A protein surface that mixes exposed hydrocarbon with charged side chains and open backbone poses a double problem: a partner has to cover the nonpolar parts while replacing the water it strips from the polar ones. Such a surface, built of helices and loops, was presented by a resolvase/invertase-type recombinase catalytic domain-containing protein from Streptomyces sp. NBS 14/10. The binder was an antibody Fv, with VH and VL each numbered sequentially. Every structure and every effect on binding described here was predicted by computation, not measured.

Target sequence: MSLGRTYQVDRYGIYERLSRVTEASTSIERQDEACRVEVRRRNGRVVGVWTDEGVSGAKPPLERPGMRELLDHVMGMDALMVWKIDRIARSFLGFAEIVKKLDDHNVALISATEPVDMSGPTGR

Starting Fv: VH: EVQLVESGGGLIQPGGSLRLSCSASEFNFYRQSMTWVRQAPGKGLEWVSIIATPSLNNYADSVKGRFSISRDDSRNTLYLQMNSLRAEDTAVYYCARLVIEVNPSNPYSTKLIWGQGTMVTVSS VL: QSALTQPPSASGSPGQSVTISCTGTRSNIGGSIGVSWYQQHPGKAPKLIISEDNKRPSGVPARFSGSKSGNRASLTVSGLQTEDEADYYCSSLDFELDQLVFGTGTKVTVL

Modelled complex:
């Protein structure tokens, strides 16, 4: 561990979402595994997993039960890990809302499969 | 400062294909949503497509099914694959960096940082 | 077809003020979505001059100002100068279509 570094991302929340019957290509189990592998690769710890099953990506993120509960616990995490960004939002407005909420609490947004890392103030 | 340079425009017959490229000079390209906007000669600006991540993208109805937006973050490059080109696709195509601002008192606004444009002419 | 409505032209003499309207719907400007304005000189790419309804980026002259009320936004150029002769476009995001939308454009002529 190098002295003098200002940020350490240790505590990861995981968010998982599956729309109803038509999303056969990726199960909750596959999302969970991919996210946990990436958290371990980053030397992090999973502090919680929140899941919305049978919830469309078109539904506003703040109207989803699992996402709402996750946001009640953002103080306990340094990063939120998702399989792909479309698990969070299928719209640019929904995406921007969640990014704002996470940024307000210095929580990074990270995708296990996409090169998106919005950690800290430089993520804007 | 981000500098965006489009290339790949030219003269093509109806029904043909072209791939446009947009090279970005900034190291944090992967953090930015990107968009294509076109302008037919003597006409106004028309939005074409937007991409934040491989799984979060959208298209104007006029190009949906014919155009495909993609990005290669390792090369800092945005692409627009244009198939089944029509005369009405004749335009200058601009690449732009899209910033979505979210604040508590006045949510959501967009800012575009524009490239120089590349000309596509579809003519028999 | 998803365009914000602007007058096709506006004109004024040097030193006068010109105001350009931009009218949207409840799914964009009328839904409290921010408005940006772009200036475009002939043969050049558009340049951002107003964002977040009324914010000027660094380097944009103070004579450019913006406002928004309901489903209408306005760009005002006070103290009009010859270099302000250009096309002006408003832009917003439509949250029902999840698309960027642009205004129809206004050509400003300095007389």
């Amino acid at each position: 561990m190098s002295l003098g570094r200002t940020y350490q991302v240790d505590r990861y929340g995981i968010y998982e979402r599956l729309s109803r019957v038509t999303e056969a290509s990726t199960s909750i189990e596959r999302q969970d595994e991919a996210c946990r592998v990436e958290v371990r690769r980053r030397n992090g710890r999973v502090v919680g997993v929140w899941t919305d099953e049978g919830v469309s990506g078109a539904k506003p993120p703040l109207e989803r039960p699992g996402m709402r509960e996750l946001l009640d616990h953002v103080m306990g995490m340094d990063a939120l890990m998702v399989w792909k960004i479309d698990r969070i939002a299928r719209s640019f407005l929904g995406f921007a809302e969640i990014v704002k909420k996470l940024d307000d609490h210095n929580v990074a947004l990270i995708s296990a499969t996409e090169p998106v890392d919005m950690s800290g103030p430089t993520g804007r | 400062e981000v500098q965006l340079v489009e290339s790949g425009g030219g003269l093509i017959q109806p029904g043909g294909s072209l791939r446009l490229s947009c090279s970005a000079s900034e190291f944090n390209f992967y953090r930015q949503s990107m968009t294509w906007v076109r302008q037919a000669p003597g006409k106004g600006l028309e939005w074409v497509s937007i991409i934040a991540t491989p799984s979060l993208n959208n298209y104007a109805d006029s190009v949906k099914g014919r155009f495909s937006i993609s990005r290669d973050d390792s090369r800092n490059t945005l692409y627009l694959q244009m198939n089944s080109l029509r005369a009405e696709d004749t335009a200058v195509y601009y690449c732009a960096r899209l910033v979505i601002e979210v604040n508590p008192s006045n949510p959501y606004s967009t800012k575009l940082i524009w490239g120089q444009g590349t000309m596509v002419t579809v003519s028999s | 077809q998803s365009a914000l409505t602007q007058p096709p032209s506006a004109s004024g003499s040097p030193g006068q003020s010109v105001t350009i309207s931009c009218t949207g719907t409840r799914s964009n400007i009328g839904g409290s979505i921010g408005v940006s304005w772009y200036q475009q000189h002939p043969g050049k790419a558009p340049k951002l001059i107003i964002s977040e309804d009324n914010k000027r980026p660094s380097g944009v002259p103070a004579r450019f100002s913006g406002s928004k009320s309901g489903n209408r936004a306005s760009l005002t150029v006070s103290g009009l100068q010859t270099e302000d002769e250009a096309d002006y476009y408003c832009s917003s995001l439509d949250f029902e279509l999840d698309q960027l939308v642009f205004g129809t454009g206004t050509k400003v002529t300095v007389l």

In the starting model, the target's helical Phe92 was surrounded by VH Ile50, Ala52, Leu56 and Ile100 and by VL Asp98. CDR-H3 continued along that helix to target Lys100, while CDR-H2 reached the loop bearing target Glu114 and Val116. Each candidate carried one replacement and was compared with the parent, the best design up to that point.

VH p.Leu56Asn was predicted to impair binding. In CDR-H2, the leucine had rested against target Arg90, Ser91, Phe92 and Phe95; with asparagine, no reliable model of the complex emerged. An amide is costly to dehydrate and probably made a poor substitute for hydrocarbon beside the aromatic rings. The replacement was discarded.

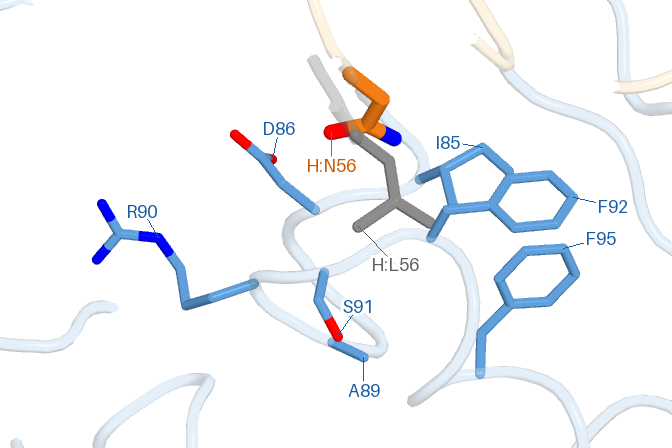
VH p.Leu56Asn near target Arg90, Ser91, Phe92 and Phe95, with the old side chain in gray, the new one in orange and target residues in blue. Here and below, any dashes link polar atoms that lie close in one sampled model; the text goes by what most predictions agree on, which may be fewer bonds.

For VH p.Val102Gln, the predicted effect was neutral. This CDR-H3 valine had lain against target Ala96 and Lys100, whereas glutamine only grazed Glu97. Since those contacts could be given up at no evident cost, the position appeared tolerant. The parent kept valine.

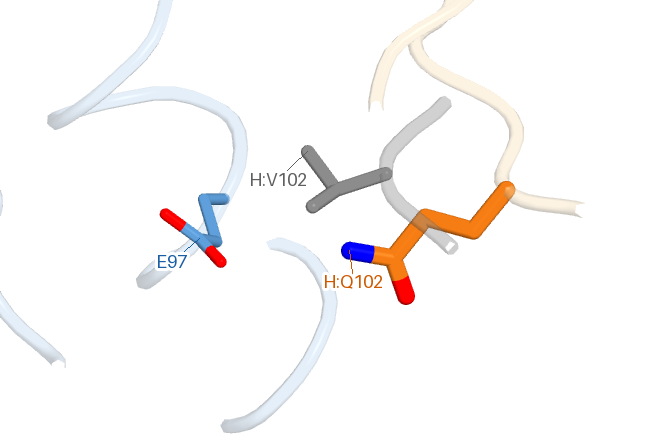
VH p.Val102Gln beside target Glu97, with the old binder superposed on the new pose.

The calculation favored VH p.Arg31Ile. The arginine in CDR-H1 had made no persistent contact with the target, and isoleucine merely brushed target Met118 and Thr122, while VH Tyr108 lost its packing against target Glu97. These contacts did not readily explain the gain, although an uncharged, nonpolar side chain may have suited the neighborhood of the methionine. This candidate became the parent.

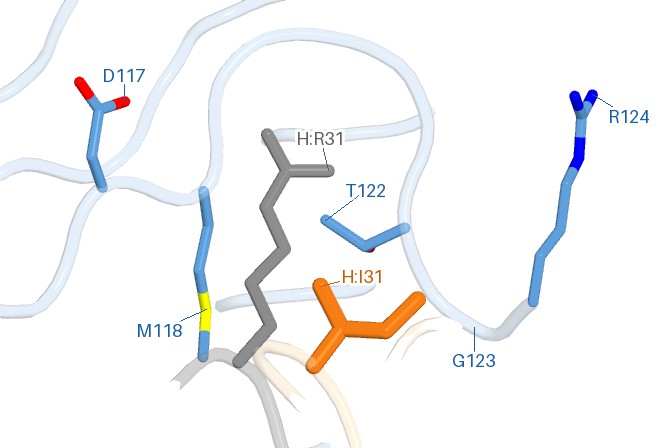
VH p.Arg31Ile near target Met118 and Thr122.

VL p.Asp98Ser brought a large predicted loss and was rejected. The CDR-L3 aspartate had packed against target Ser91 and Phe92 and hydrogen-bonded to the Phe92 backbone; the serine candidate could not be placed with confidence. Backbone NH groups at the start of a helix are good partners for a carboxylate, and a shorter, neutral serine may have been unable to fill that role.

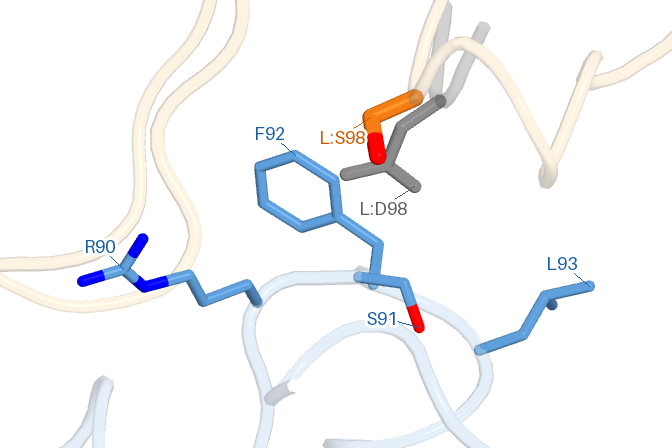
VL p.Asp98Ser near target Ser91 and Phe92, with the candidate overlaid on the parent's pose.

With VH p.Leu56Gly, the predicted effect was strongly negative. Glycine removed the side chain that had covered target Arg90, Ser91, Phe92 and Phe95, and the binding geometry became uncertain. Lost nonpolar packing was the likely cause, perhaps compounded by a more flexible loop. Leucine stayed.

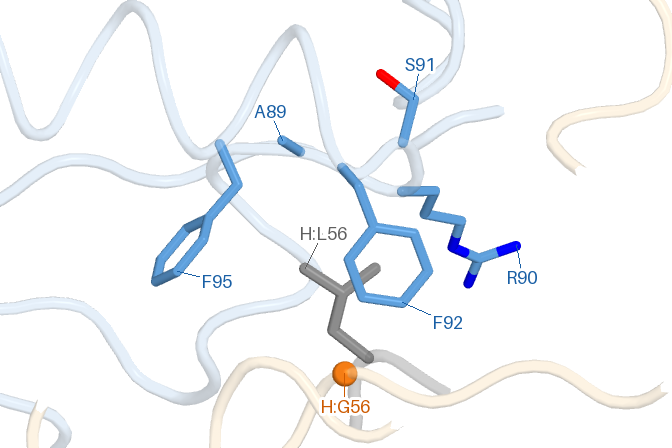
VH p.Leu56Gly near target Arg90, Ser91, Phe92 and Phe95, shown on the parent's pose.

VH p.Ile31Leu left predicted binding essentially unchanged. The pose shifted, and leucine met target Leu3 and Leu109 in place of the faint contacts with Met118 and Thr122. VH Thr53 moved from target Val116 to Phe95, and VH Tyr108 regained its packing on target Glu97. Meanwhile, VH Ser55 lost its backbone hydrogen bond to target Glu114, and VH Val102 left target Ala96. Gains and losses apparently balanced, and isoleucine was retained.

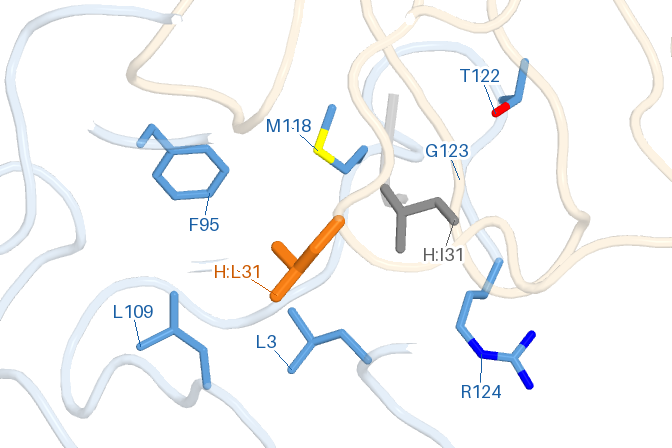
VH p.Ile31Leu among target Leu3, Leu109, Met118 and Thr122.

VH p.Ile100Tyr was disfavored by the calculation. In the parent, this CDR-H3 isoleucine touched both Phe92 and Ala96 of the target; tyrosine kept only Ala96, and the backbone hydrogen bond from VH Ser55 to target Glu114 disappeared. The long, flat ring seemed to fit beside Phe92 less well than a compact aliphatic group, and it was not adopted.

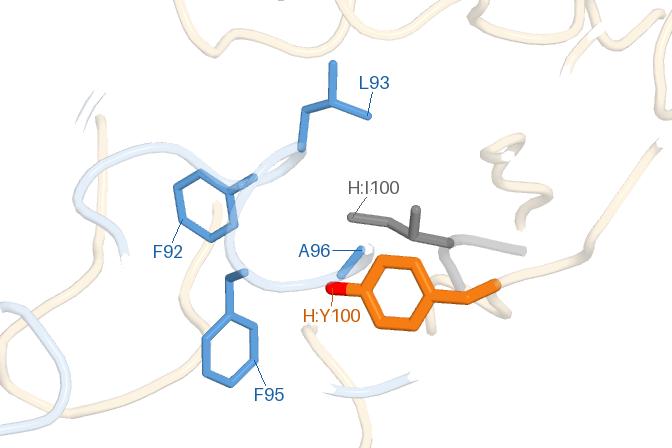
VH p.Ile100Tyr beside target Phe92 and Ala96.

VH p.Thr53Ser produced a predicted gain. Threonine had packed against target Ile85 and Val116 in the parent. Serine kept Ile85, gave up Val116 and formed a hydrogen bond to Glu114. Its CDR-H2 neighbors also gained contacts, VH Pro54 with target Glu114 and VH Leu56 with target Ile85. Both threonine and serine carry a hydroxyl, so removing the methyl group plausibly let the loop settle closer and turn that hydroxyl toward the carboxylate. Serine was carried forward.

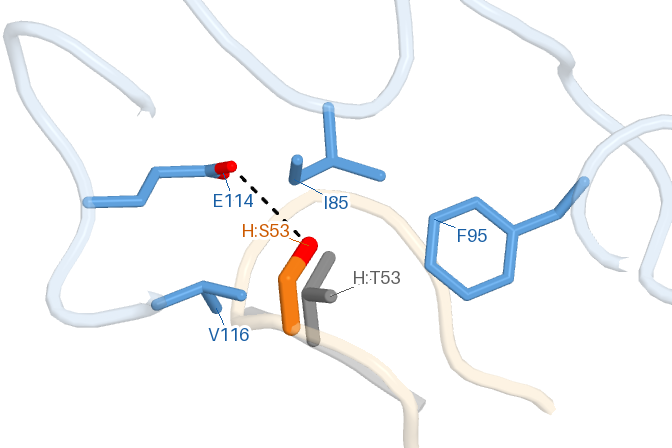
VH p.Thr53Ser near target Ile85, Glu114 and Val116.

The calculation strongly disfavored VL p.Asp98Trp, and aspartate was kept. No dependable pose was found to replace the one in which aspartate engaged target Ser91 and the Phe92 backbone. A bulky indole cannot accept hydrogen bonds as a carboxylate does. Since a small and a large substitute had both fared badly, the aspartate's chemistry seemed to matter more than volume alone.

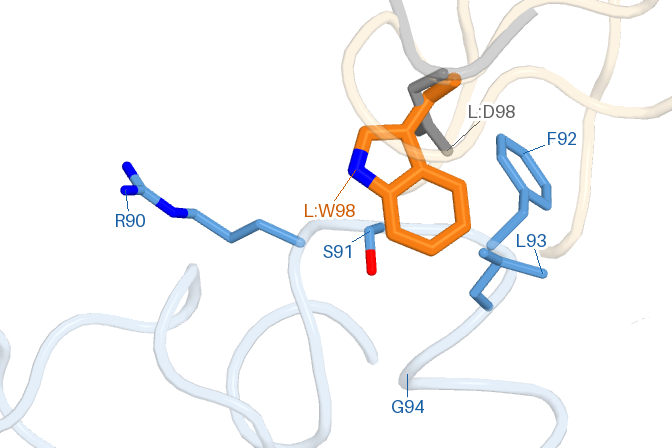
VL p.Asp98Trp near target Ser91 and Phe92, with the candidate superposed on the parent's pose.

A large predicted loss followed VH p.Ile31Thr. In this parent, isoleucine packed against target Met118, but the threonine candidate yielded no trustworthy complex. Threonine preserved the beta branch while being smaller and more polar. Together with the arginine and leucine results, this suggested a preference for a sizable nonpolar group, though so modest a contact hardly accounted for the size of the loss. Isoleucine remained.

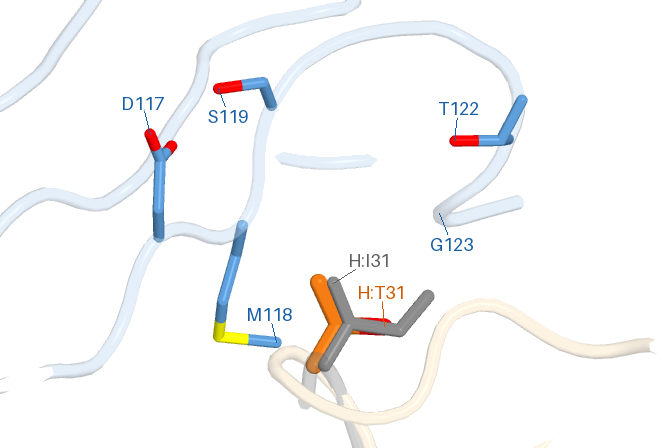
VH p.Ile31Thr near target Met118 and Thr122, overlaid on the parent's pose.

VH p.Ser33Ile was predicted to improve binding. The CDR-H1 serine had touched only target Phe92, whereas isoleucine reached Phe95 as well. Elsewhere, VH Tyr108 packed on target Glu97 again and VL Ile33 met target Leu93, although VH Leu56 lost target Ser91. Exchanging a small hydroxyl side chain for branched hydrocarbon probably buried the aromatic pair more completely. This candidate became the new parent.

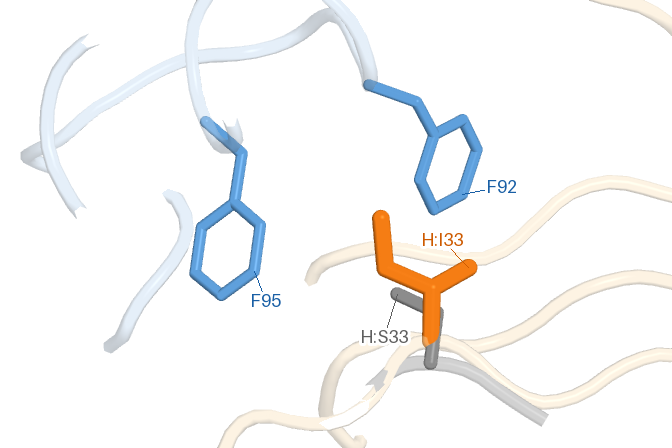
VH p.Ser33Ile against target Phe92 and Phe95.

The predicted effect of VH p.Ser53Met was sharply negative. Methionine kept target Ile85 and added Asp86 and Phe95, and VH Leu56 recovered target Ser91, but the hydrogen bond from position 53 to target Glu114 was gone. VH Pro54 also parted from that glutamate, while VH Ser55 lost its packing on target Lys84 and its hydrogen bond to the target's Ile85 backbone. The longer side chain apparently displaced the loop from its polar partners, at a cost the added packing did not repay. Serine was retained.

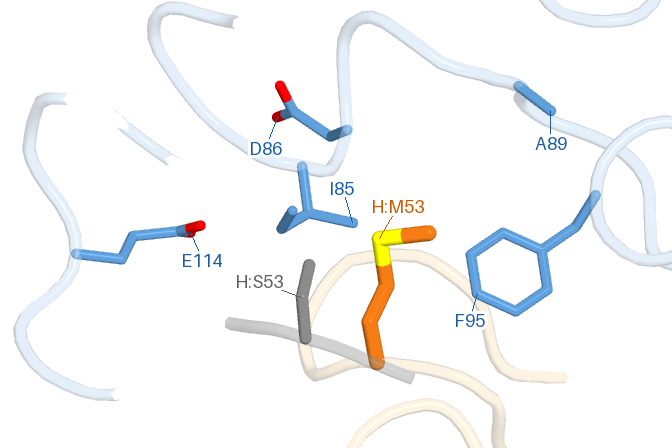
VH p.Ser53Met among target Ile85, Asp86, Phe95 and Glu114.

VH p.Leu56Arg was predicted to impair binding severely. Leucine by then lay against target Ile85, Arg90, Phe92 and Phe95, and arginine left the complex without a credible pose. A positive charge would be hard to bury there, especially beside Arg90. Like asparagine and glycine, arginine presumably failed to supply a compact nonpolar filling, and it too was discarded.

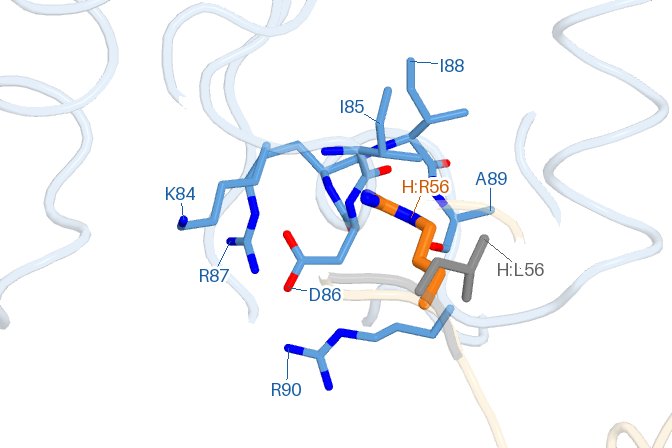
VH p.Leu56Arg near target Lys84, Ile85 and Arg90, shown on the parent's pose.

VL p.Ser32Lys gave neither a clear predicted gain nor a loss. The CDR-L1 serine had no stable contact with the target, while lysine formed a salt bridge with target Glu97. Exposed ion pairs often recover little more than the cost of dehydrating and ordering their side chains, which may have been the case here. The parent was unchanged.

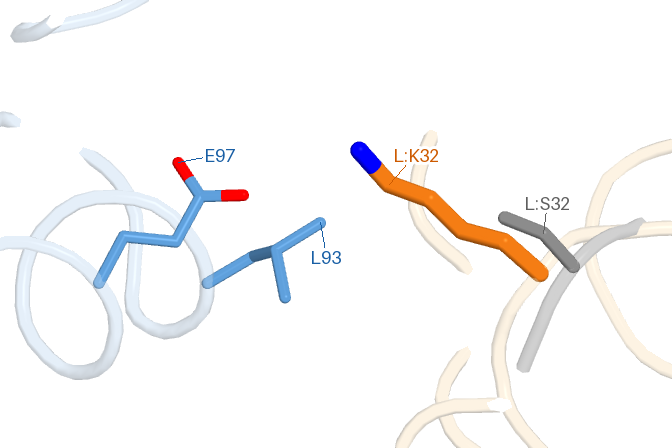
VL p.Ser32Lys near target Leu93 and Glu97.

The best design overall was VH p.Arg31Ile/p.Ser33Ile/p.Thr53Ser with the original VL. The calculation favored it over the starting Fv by a wide margin and modelled its interface with confidence.

Final Fv: VH: EVQLVESGGGLIQPGGSLRLSCSASEFNFYIQIMTWVRQAPGKGLEWVSIIASPSLNNYADSVKGRFSISRDDSRNTLYLQMNSLRAEDTAVYYCARLVIEVNPSNPYSTKLIWGQGTMVTVSS VL: QSALTQPPSASGSPGQSVTISCTGTRSNIGGSIGVSWYQQHPGKAPKLIISEDNKRPSGVPARFSGSKSGNRASLTVSGLQTEDEADYYCSSLDFELDQLVFGTGTKVTVL

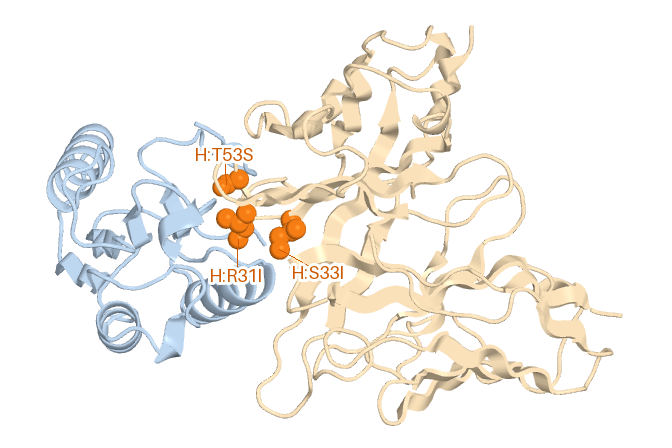
The whole final complex, with the target in pale blue, the binder in pale orange and side chains that differ from the start as orange spheres.

The predictions favored a binder that enclosed target Phe92 and Phe95 in compact nonpolar side chains: VH Ile33, Leu56 and Ile100, supported by the untested VH Ile50 and Ala52. Around this core they favored short polar groups, with VL Asp98 at the target's Phe92 backbone and VH Ser53 at target Glu114. VH Ser55, also untested, bonded to that glutamate and to the backbone of target Ile85 and Asp86, while VH Tyr108 engaged target Leu93 and Glu97. Isoleucine or leucine suited VH position 31, although Ile31 had no steady contact in the final model. Glutamine at VH 102 and a salt bridge from VL 32 offered no predicted advantage. The changes to avoid, by these calculations, were polarity, charge or an empty space at VH 56, a bulky ring at VH 100, a long side chain at VH 53, threonine or arginine at VH 31, and loss of the carboxylate at VL 98.